Interviewer: How does a nanobody grip a helical surface where acidic and basic side chains surround small hydrophobic patches? That is the problem posed by this TipAS antibiotic-recognition domain-containing protein from Clostridium.

Target: MKGDEVFTLFDKLYIEAYKKEHGKEVEKIYKNNIYKEIYKNVSKYTKQDWQNLKERLNYIYEDMIVLMDRDPGSVSVQALVEELRKYYSDSFYKCDLIMFRALGRLYIEDKSFREKINHKKDGLAEFLSEAIEIYCDIHENRL

Starting nanobody: QVQLQESGGGLVQPGGSLRLSCAASGTDLSINAVGWYRQAPGKERELVASIISGGVTIYAESVEGRFTISRDNVKNTLYLQMNSLKPEDTAMYYCRDNIYVSWGQGTQVTVSS

This is the structural model for those sequences.
Amino acid sequence: MKGDEVFTLFDKLYIEAYKKEHGKEVEKIYKNNIYKEIYKNVSKYTKQDWQNLKERLNYIYEDMIVLMDRDPGSVSVQALVEELRKYYSDSFYKCDLIMFRALGRLYIEDKSFREKINHKKDGLAEFLSEAIEIYCDIHENRL
Amino acid sequence: QVQLQESGGGLVQPGGSLRLSCAASGTDLSINAVGWYRQAPGKERELVASIISGGVTIYAESVEGRFTISRDNVKNTLYLQMNSLKPEDTAMYYCRDNIYVSWGQGTQVTVSS
């Protein structure tokens, strides 16, 4: 994944997160702050950094495939979902629950994204989407 | 720079035990997701066991109940206790820090009568 692809992903996540229910001026300030953070992070990455980021994400998906026959709300699956959220927070911008829930929905609502993920293993996009929804429900209720 | 050094491999008979160690520097095994992987000749590298968020452990089905992953946060060292070893466990074993995607040279485990 390259810098331009990260901004494209964020645009899709932002649209998914805020498609119907939020005030435009608050959304603009929030969006601009996240763009600034993404730019700050990705502008420093070398070719090797991008390769490492790609491999880190791939290994998270591979581990998820090992767990696909388990309950998506199980301790092991939820811990791996936490690793996925940390991947985005460490690499690009602080991935809050609003944006993370949007990612889970994007896995099944964006045809291109869904097909890319399910190419790795049939049903993976649906499993990830369900596991992320559960993760976000759990963490929102703990506030 | 992340550096990982595996040790503890060897030749063992079926039913035997080995304990692998992975000494780490340049990364903090107490907070990062870490794991053991293995590669037999002519096969893809595969997950054996990992420790992820909250100290949760994951095991491949083929080793569950026989292998135990653990870490010593003071020594910054990852361990794999391997019991009831089978010829199918023969492979080069690698530890990996999931953040930096760094691999050591590995340690050979050979299970043969």
């Amino acid at each position: 994944m390259k810098g331009d692809e990260v901004f494209t992903l964020f645009d899709k996540l932002y649209i998914e997160a805020y498609k119907k229910e939020h005030g435009k001026e608050v959304e603009k300030i929030y969006k601009n702050n996240i763009y600034k953070e993404i730019y700050k992070n990705v502008s420093k990455y070398t070719k090797q950094d991008w390769q490492n980021l790609k491999e880190r994400l791939n290994y998270i998906y591979e581990d998820m495939i090992v767990l696909m026959d388990r309950d998506p709300g199980s301790v092991s699956v939820q811990a791996l979902v936490e690793e996925l959220r940390k991947y985005y927070s460490d690499s690009f911008y602080k991935c809050d629950l609003i944006m993370f829930r949007a990612l889970g929905r994007l896995y099944i609502e964006d045809k291109s994204f869904r097909e890319k993920i399910n190419h790795k293993k049939d049903g993976l996009a649906e499993f990830l989407s369900e596991a992320i929804e559960i993760y976000c429900d759990i963490h929102e209720n703990r506030l | 720079q992340v550096q990982l050094q595996e040790s503890g491999g060897g030749l063992v008979q079926p039913g035997g035990s080995l304990r692998l160690s992975c000494a780490a520097s340049g990364t903090d095994l107490s907070i990062n997701a870490v794991g053991w992987y293995r590669q037999a000749p002519g096969k893809e590298r595969e997950l054996v066991a990992s420790i992820i968020s909250g100290g949760v452990t994951i095991y491949a089905e083929s080793v569950e109940g026989r292998f135990t992953i653990s870490r010593d946060n003071v020594k910054n060292t990852l361990y794999l206790q391997m019991n009831s070893l089978k010829p199918e466990d023969t492979a080069m074993y690698y530890c990996r820090d999931n953040i930096y995607v760094s691999w050591g040279q590995g340690t050979q485990v050979t299970v043969s009568s």

Designer: All structures and binding effects here are computational predictions, not measurements. Numbering is sequential along each chain, not an antibody scheme. Substitutions are always in the binder, and each design is compared with the baseline, the best so far.

Interviewer: In CDR2, Val56 rests on target Val75, Ser76 and Ala79. Does Val56→Gln tend to improve or spoil predicted binding?

Designer: It spoils it badly, leaving no reliable pose. A long, polar side chain probably suits this largely nonpolar patch poorly.

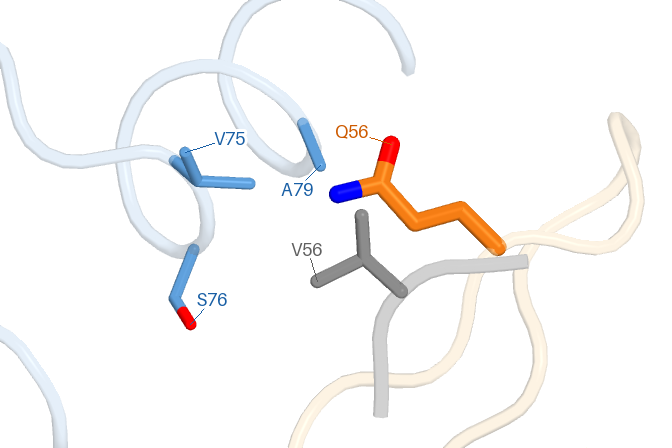
Val56→Gln near target Val75, Ser76 and Ala79, with the old side chain gray, the new orange and the target blue. Dashes in these pictures mark polar contacts in a single prediction; only those that persist from model to model count as bonds in the text.

Interviewer: CDR2's Ser53 touches target Glu82 and hydrogen-bonds to Glu83, while CDR3's Ile99 grazes Arg56 and Asp90. Should Ser53→Asp with Ile99→Tyr be avoided?

Designer: Yes, predicted binding drops sharply, with no dependable pose. Aspartate may repel the glutamates, but this design cannot separate the substitutions.

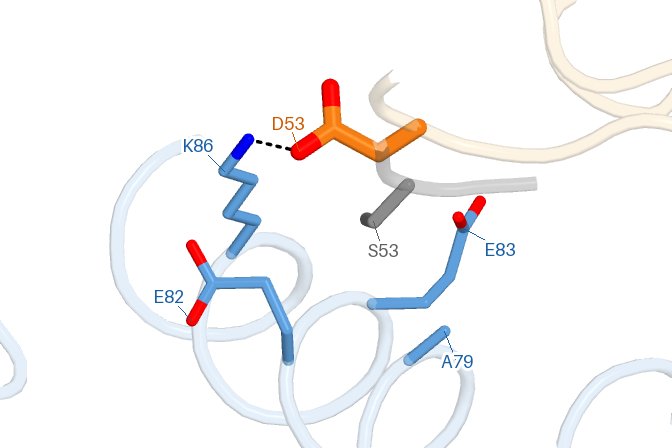
Ser53→Asp near target Glu82, Glu83 and Lys86.

Interviewer: If Ser53→Arg were made beside those glutamates, would predicted binding suffer?

Designer: Yes, severely; the pose becomes uncertain. The charge looks complementary, but arginine may be too bulky.

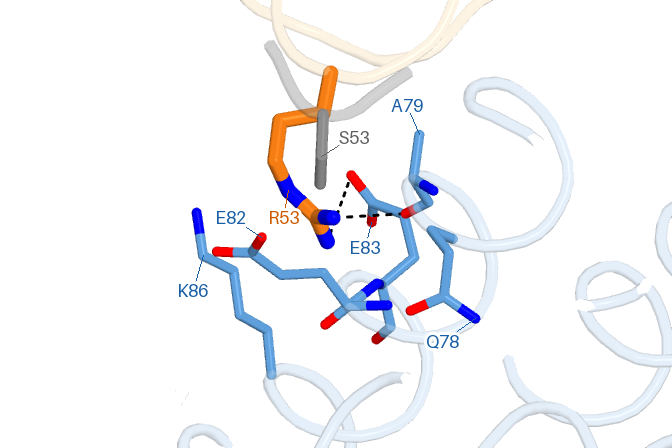
Ser53→Arg near target Glu82, Glu83 and Lys86.

Interviewer: How does Ile99→Leu fare, given isoleucine's marginal contact with target Arg56 and Asp90?

Designer: About equally, by prediction. Leucine settles against Arg56, apparently adding little, so the baseline stays.

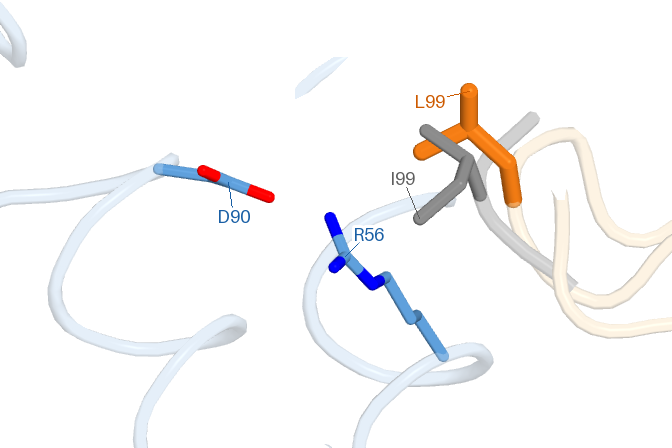
Ile99→Leu near target Arg56 and Asp90.

Interviewer: CDR2's Ile52 lies against target Ala79, Leu80 and Glu83. Does Ile52→His improve or spoil modelled binding?

Designer: Seemingly neither, and it is not kept. Histidine retains only Ala79, and binder Ser53 loses its bonds to Glu83. Binder Ile58 gains target Ser76 and Leu80, perhaps compensating.

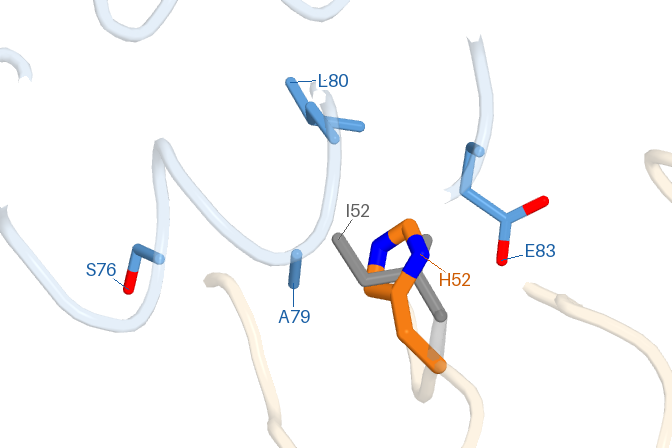
Ile52→His near target Ala79, Leu80 and Glu83.

Interviewer: CDR3's Val101 sits against target Glu55, Arg56 and Tyr59. Should Val101→Asp be avoided?

Designer: Yes, predicted binding falls steeply, without a credible pose. A carboxylate pressed toward Glu55 is plausibly costly.

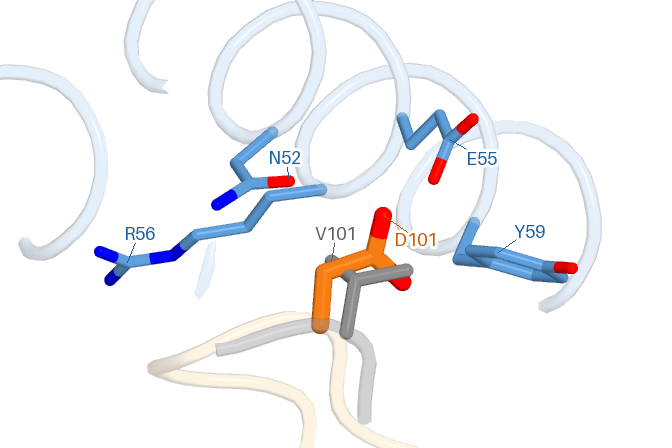
Val101→Asp, laid onto the earlier design's pose, near target Glu55, Arg56 and Tyr59.

Interviewer: Neighbouring Tyr100 only brushes target Asn52. If Tyr100→Arg and Val101→Met were made together, would binding suffer?

Designer: No, it is predicted to improve, making this the baseline. Arg100 still brushes Asn52, and methionine keeps valine's partners. Binder Asn98 gains contact with target Tyr59 as Trp103 loses it. Neither substitution can be credited alone.

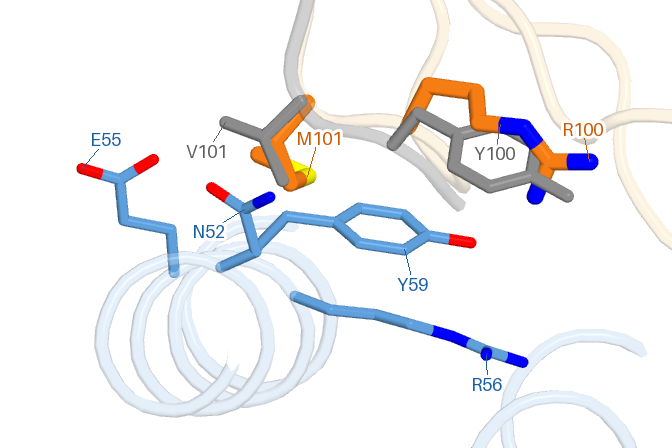
Tyr100→Arg and Val101→Met near target Asn52, Glu55, Arg56 and Tyr59.

Interviewer: Ser53 now hydrogen-bonds to target Lys86 as well as Glu83. How does Ser53→Lys fare?

Designer: Far worse in the prediction, with no settled pose. Lysine probably crowds the site and may repel Lys86.

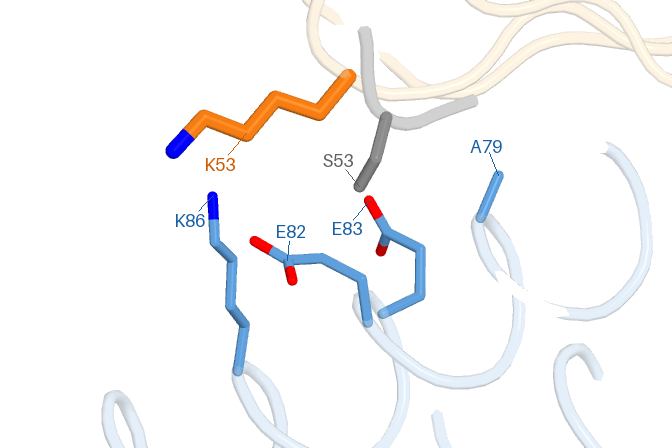
Ser53→Lys near target Glu82, Glu83 and Lys86.

Interviewer: In CDR3, Arg96 skims target Tyr59 and Ile99 leans on Arg56. Does Arg96→His with Ile99→Arg improve or spoil predicted binding?

Designer: It spoils it greatly, and no trustworthy pose emerges. Removing positive charge near target Glu62 or adding it beside Arg56 could be responsible.

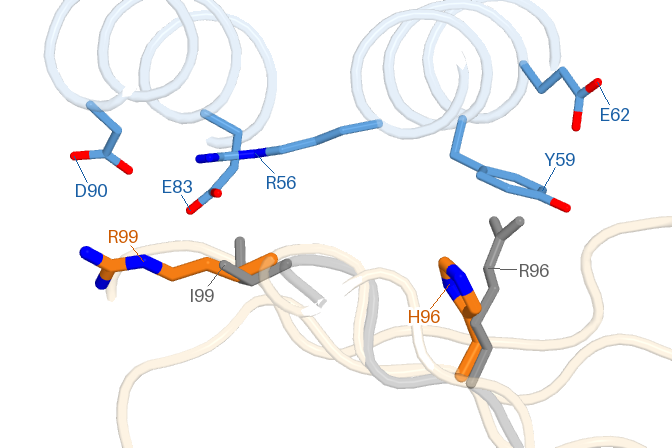
Arg96→His and Ile99→Arg near target Arg56, Tyr59 and Glu62.

Interviewer: Met101 covers target Glu55, Arg56 and Tyr59. Should Met101→Thr be avoided?

Designer: On this baseline, yes: predicted binding drops sharply. With no reliable pose, there are no contacts to explain why.

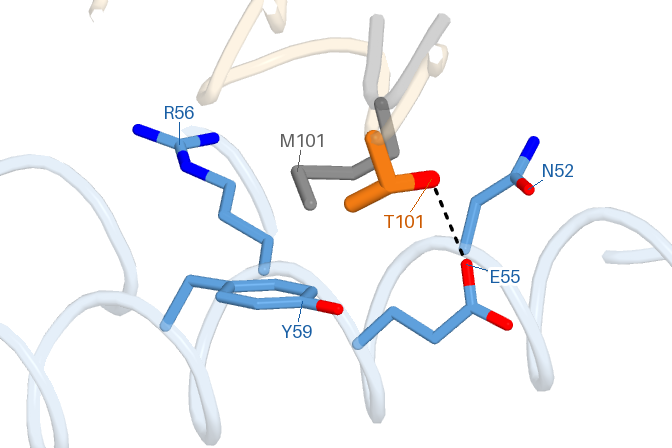
Met101→Thr near target Asn52, Glu55, Arg56 and Tyr59.

Interviewer: Ile52 still meets target Ala79, Leu80 and Glu83. Would binding suffer with Ile52→Gln?

Designer: No, modelled binding improves, and this becomes the baseline. Glutamine keeps Ala79 and Glu83, while binder Ser53 gives up Glu82 and its bond to Lys86. Framework Tyr37 now touches and hydrogen-bonds to target Asp63, and Ile58 reaches Ser76. The benefit may come from the nanobody reseating.

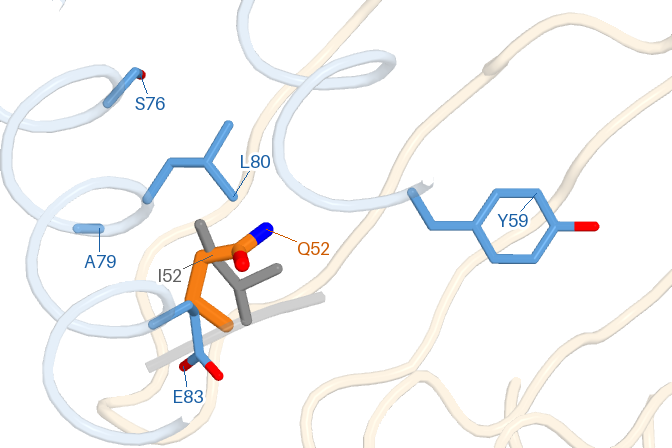
Ile52→Gln near target Ala79, Leu80 and Glu83.

Interviewer: With Ser53 bonded to target Glu83 and Met101 against Glu55, Arg56 and Tyr59, how does Ser53→Asn plus Met101→Tyr fare?

Designer: Far worse, by prediction, with no convincing pose. Either larger side chain might clash.

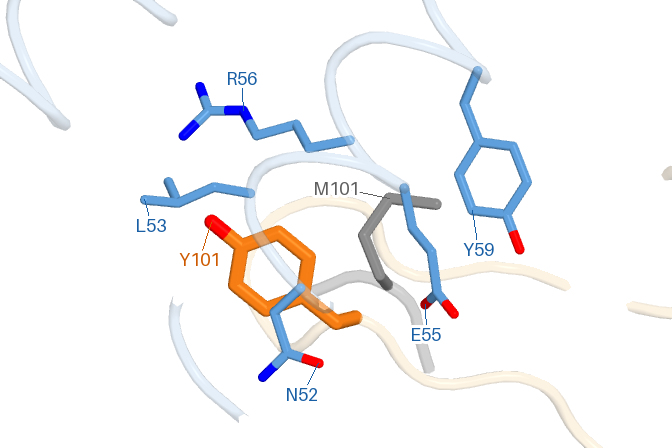
Met101→Tyr near target Glu55, Arg56 and Tyr59.

Interviewer: Ile99 rests on target Arg56. Does Ile99→Tyr alone improve or spoil predicted binding?

Designer: Seemingly neither, so the baseline stands. Tyrosine keeps Arg56, though binder Tyr37 loses its packing against Asp63. This tolerance points to Asp53 as the trouble in the earlier pair, although the background differs.

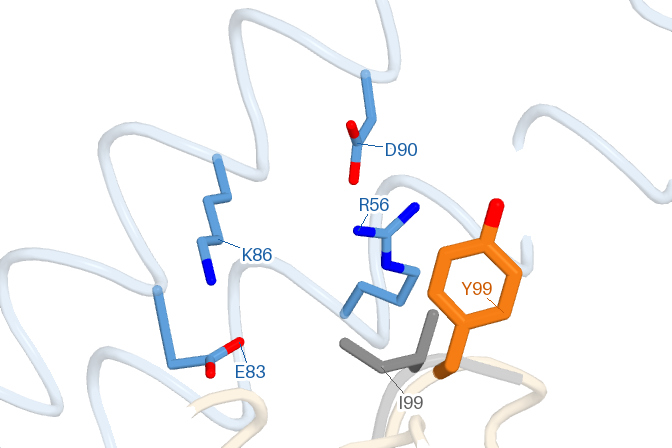
Ile99→Tyr near target Arg56 and Asp90.

Interviewer: Ser53 bonds to target Glu83 through both backbone and side chain. Should Ser53→Ala be avoided?

Designer: Yes, predicted binding drops heavily. Only the backbone bond survives. Alanine adds no bulk, which suggests that the hydroxyl itself matters.

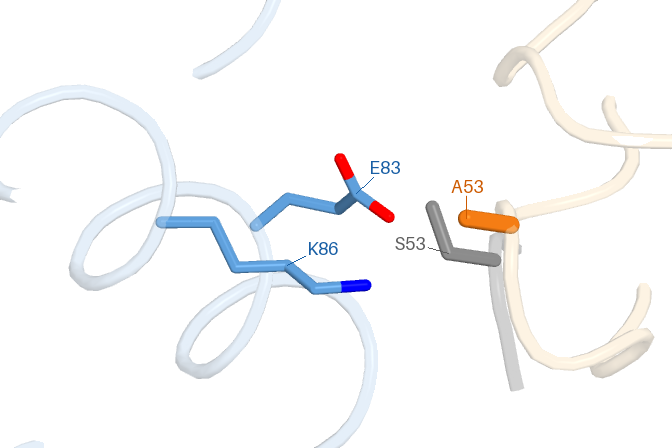
Ser53→Ala near target Glu83 and Lys86.

Interviewer: If Ser53→Asn alone replaced that hydroxyl at target Glu83, would predicted binding suffer?

Designer: Yes, greatly. Again only the backbone bond remains, and binder Gln52 loses Glu83. The amide apparently cannot reproduce serine's geometry. That could account for the earlier pair, leaving Tyr101 unjudged.

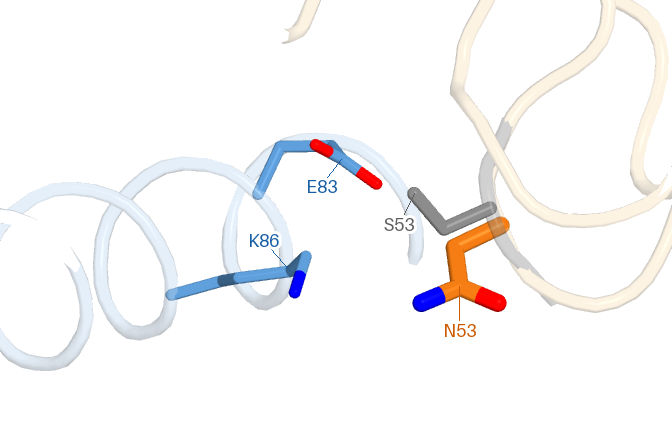
Ser53→Asn near target Glu83 and Lys86.

Interviewer: Arg96 lies on target Tyr59, and CDR3's Asn98 grazes Arg56 and Asp63. How does Arg96→Phe with Asn98→His fare?

Designer: It is predicted to fare worse. Phenylalanine keeps Tyr59, while histidine makes only glancing contacts. Binder Tyr37 shifts its packing from Asp63 to Tyr59, and Ile99 leaves Arg56. Losing arginine's charge near acidic residues may hurt, but the substitutions are confounded.

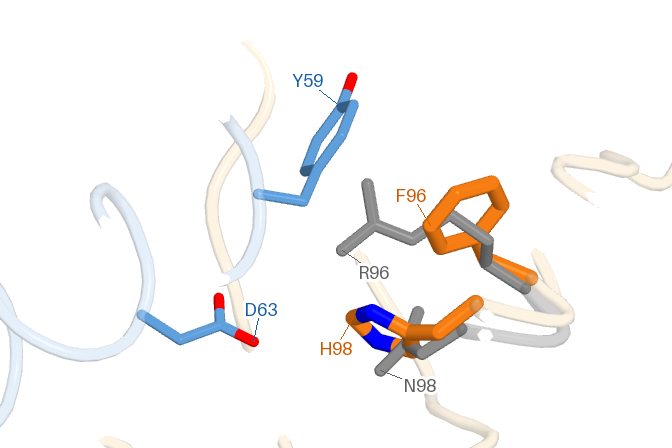
Arg96→Phe and Asn98→His near target Tyr59 and Asp63.

Interviewer: Met101 still contacts target Glu55, Arg56 and Tyr59. With Gln52 in the binder, does Met101→Thr improve or spoil predicted binding?

Designer: It improves it, giving a new baseline. Threonine keeps those contacts and hydrogen-bonds to target Asn52 and Glu55. Binder Arg96 gains salt bridges to Glu62 and Asp63, and Ile58 reaches Leu80, though Gln52 loses Glu83. Only Ile52→Gln distinguishes this from the earlier threonine design, so perhaps it seats the nanobody where the hydroxyl finds partners.

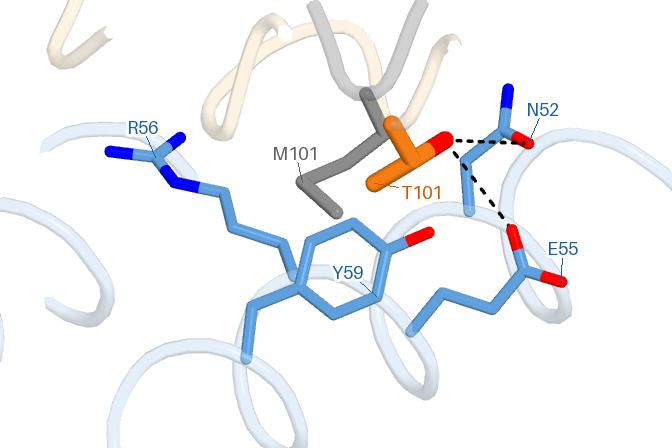
Met101→Thr near target Asn52, Glu55, Arg56 and Tyr59.

Interviewer: The binder's own Tyr59, in CDR2, makes a backbone hydrogen bond to target Arg70. Should Tyr59→Arg be avoided?

Designer: Not necessarily; it is predicted to be neutral, and is not kept. The bond persists, presumably because it needs no particular side chain.

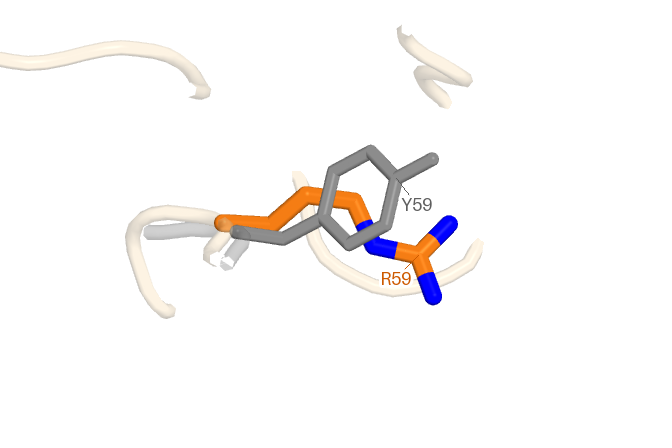
Tyr59→Arg, with no target residue close enough to be drawn.

Interviewer: Which design comes out best overall?

Designer: The one carrying Ile52→Gln, Tyr100→Arg and Val101→Thr. Its predicted binding is far better than the start's, with a confidently modelled interface.

Final nanobody: QVQLQESGGGLVQPGGSLRLSCAASGTDLSINAVGWYRQAPGKERELVASIQSGGVTIYAESVEGRFTISRDNVKNTLYLQMNSLKPEDTAMYYCRDNIRTSWGQGTQVTVSS

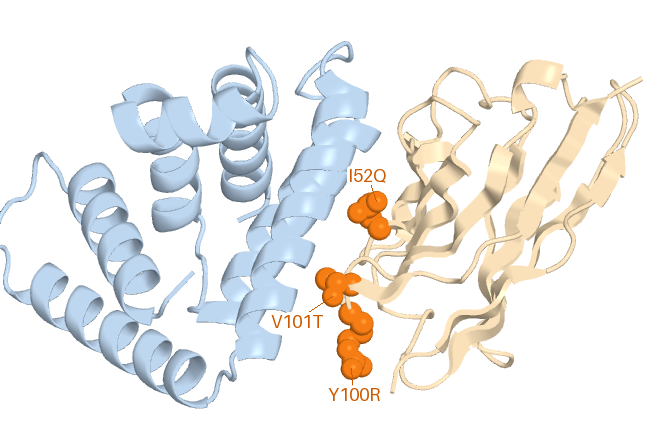
The final complex, with the target pale blue, the binder pale orange and side chains that differ from the start as orange spheres.

Interviewer: What does this target want from a binder?

Designer: In CDR2, the predictions favor serine at 53, bonding to target Glu83, and glutamine at 52, against Ala79. Val56 and Ile58 supply nonpolar cover around target Val75, Leu67 and Leu80. In CDR3, they favor threonine at 101 beside target Asn52 and Glu55, provided the binder has Gln52. Arg96 and framework Tyr37 offer charge and hydrogen bonding to the acidic patch around Asp63. Position 99 accepts leucine or tyrosine, binder position 59 accepts arginine, and Arg100's own contribution is unresolved.

The predictions argue against replacing Ser53, even with a charge that looks complementary, and against glutamine at 56 or aspartate at 101. Less certainly, they discourage removing Arg96.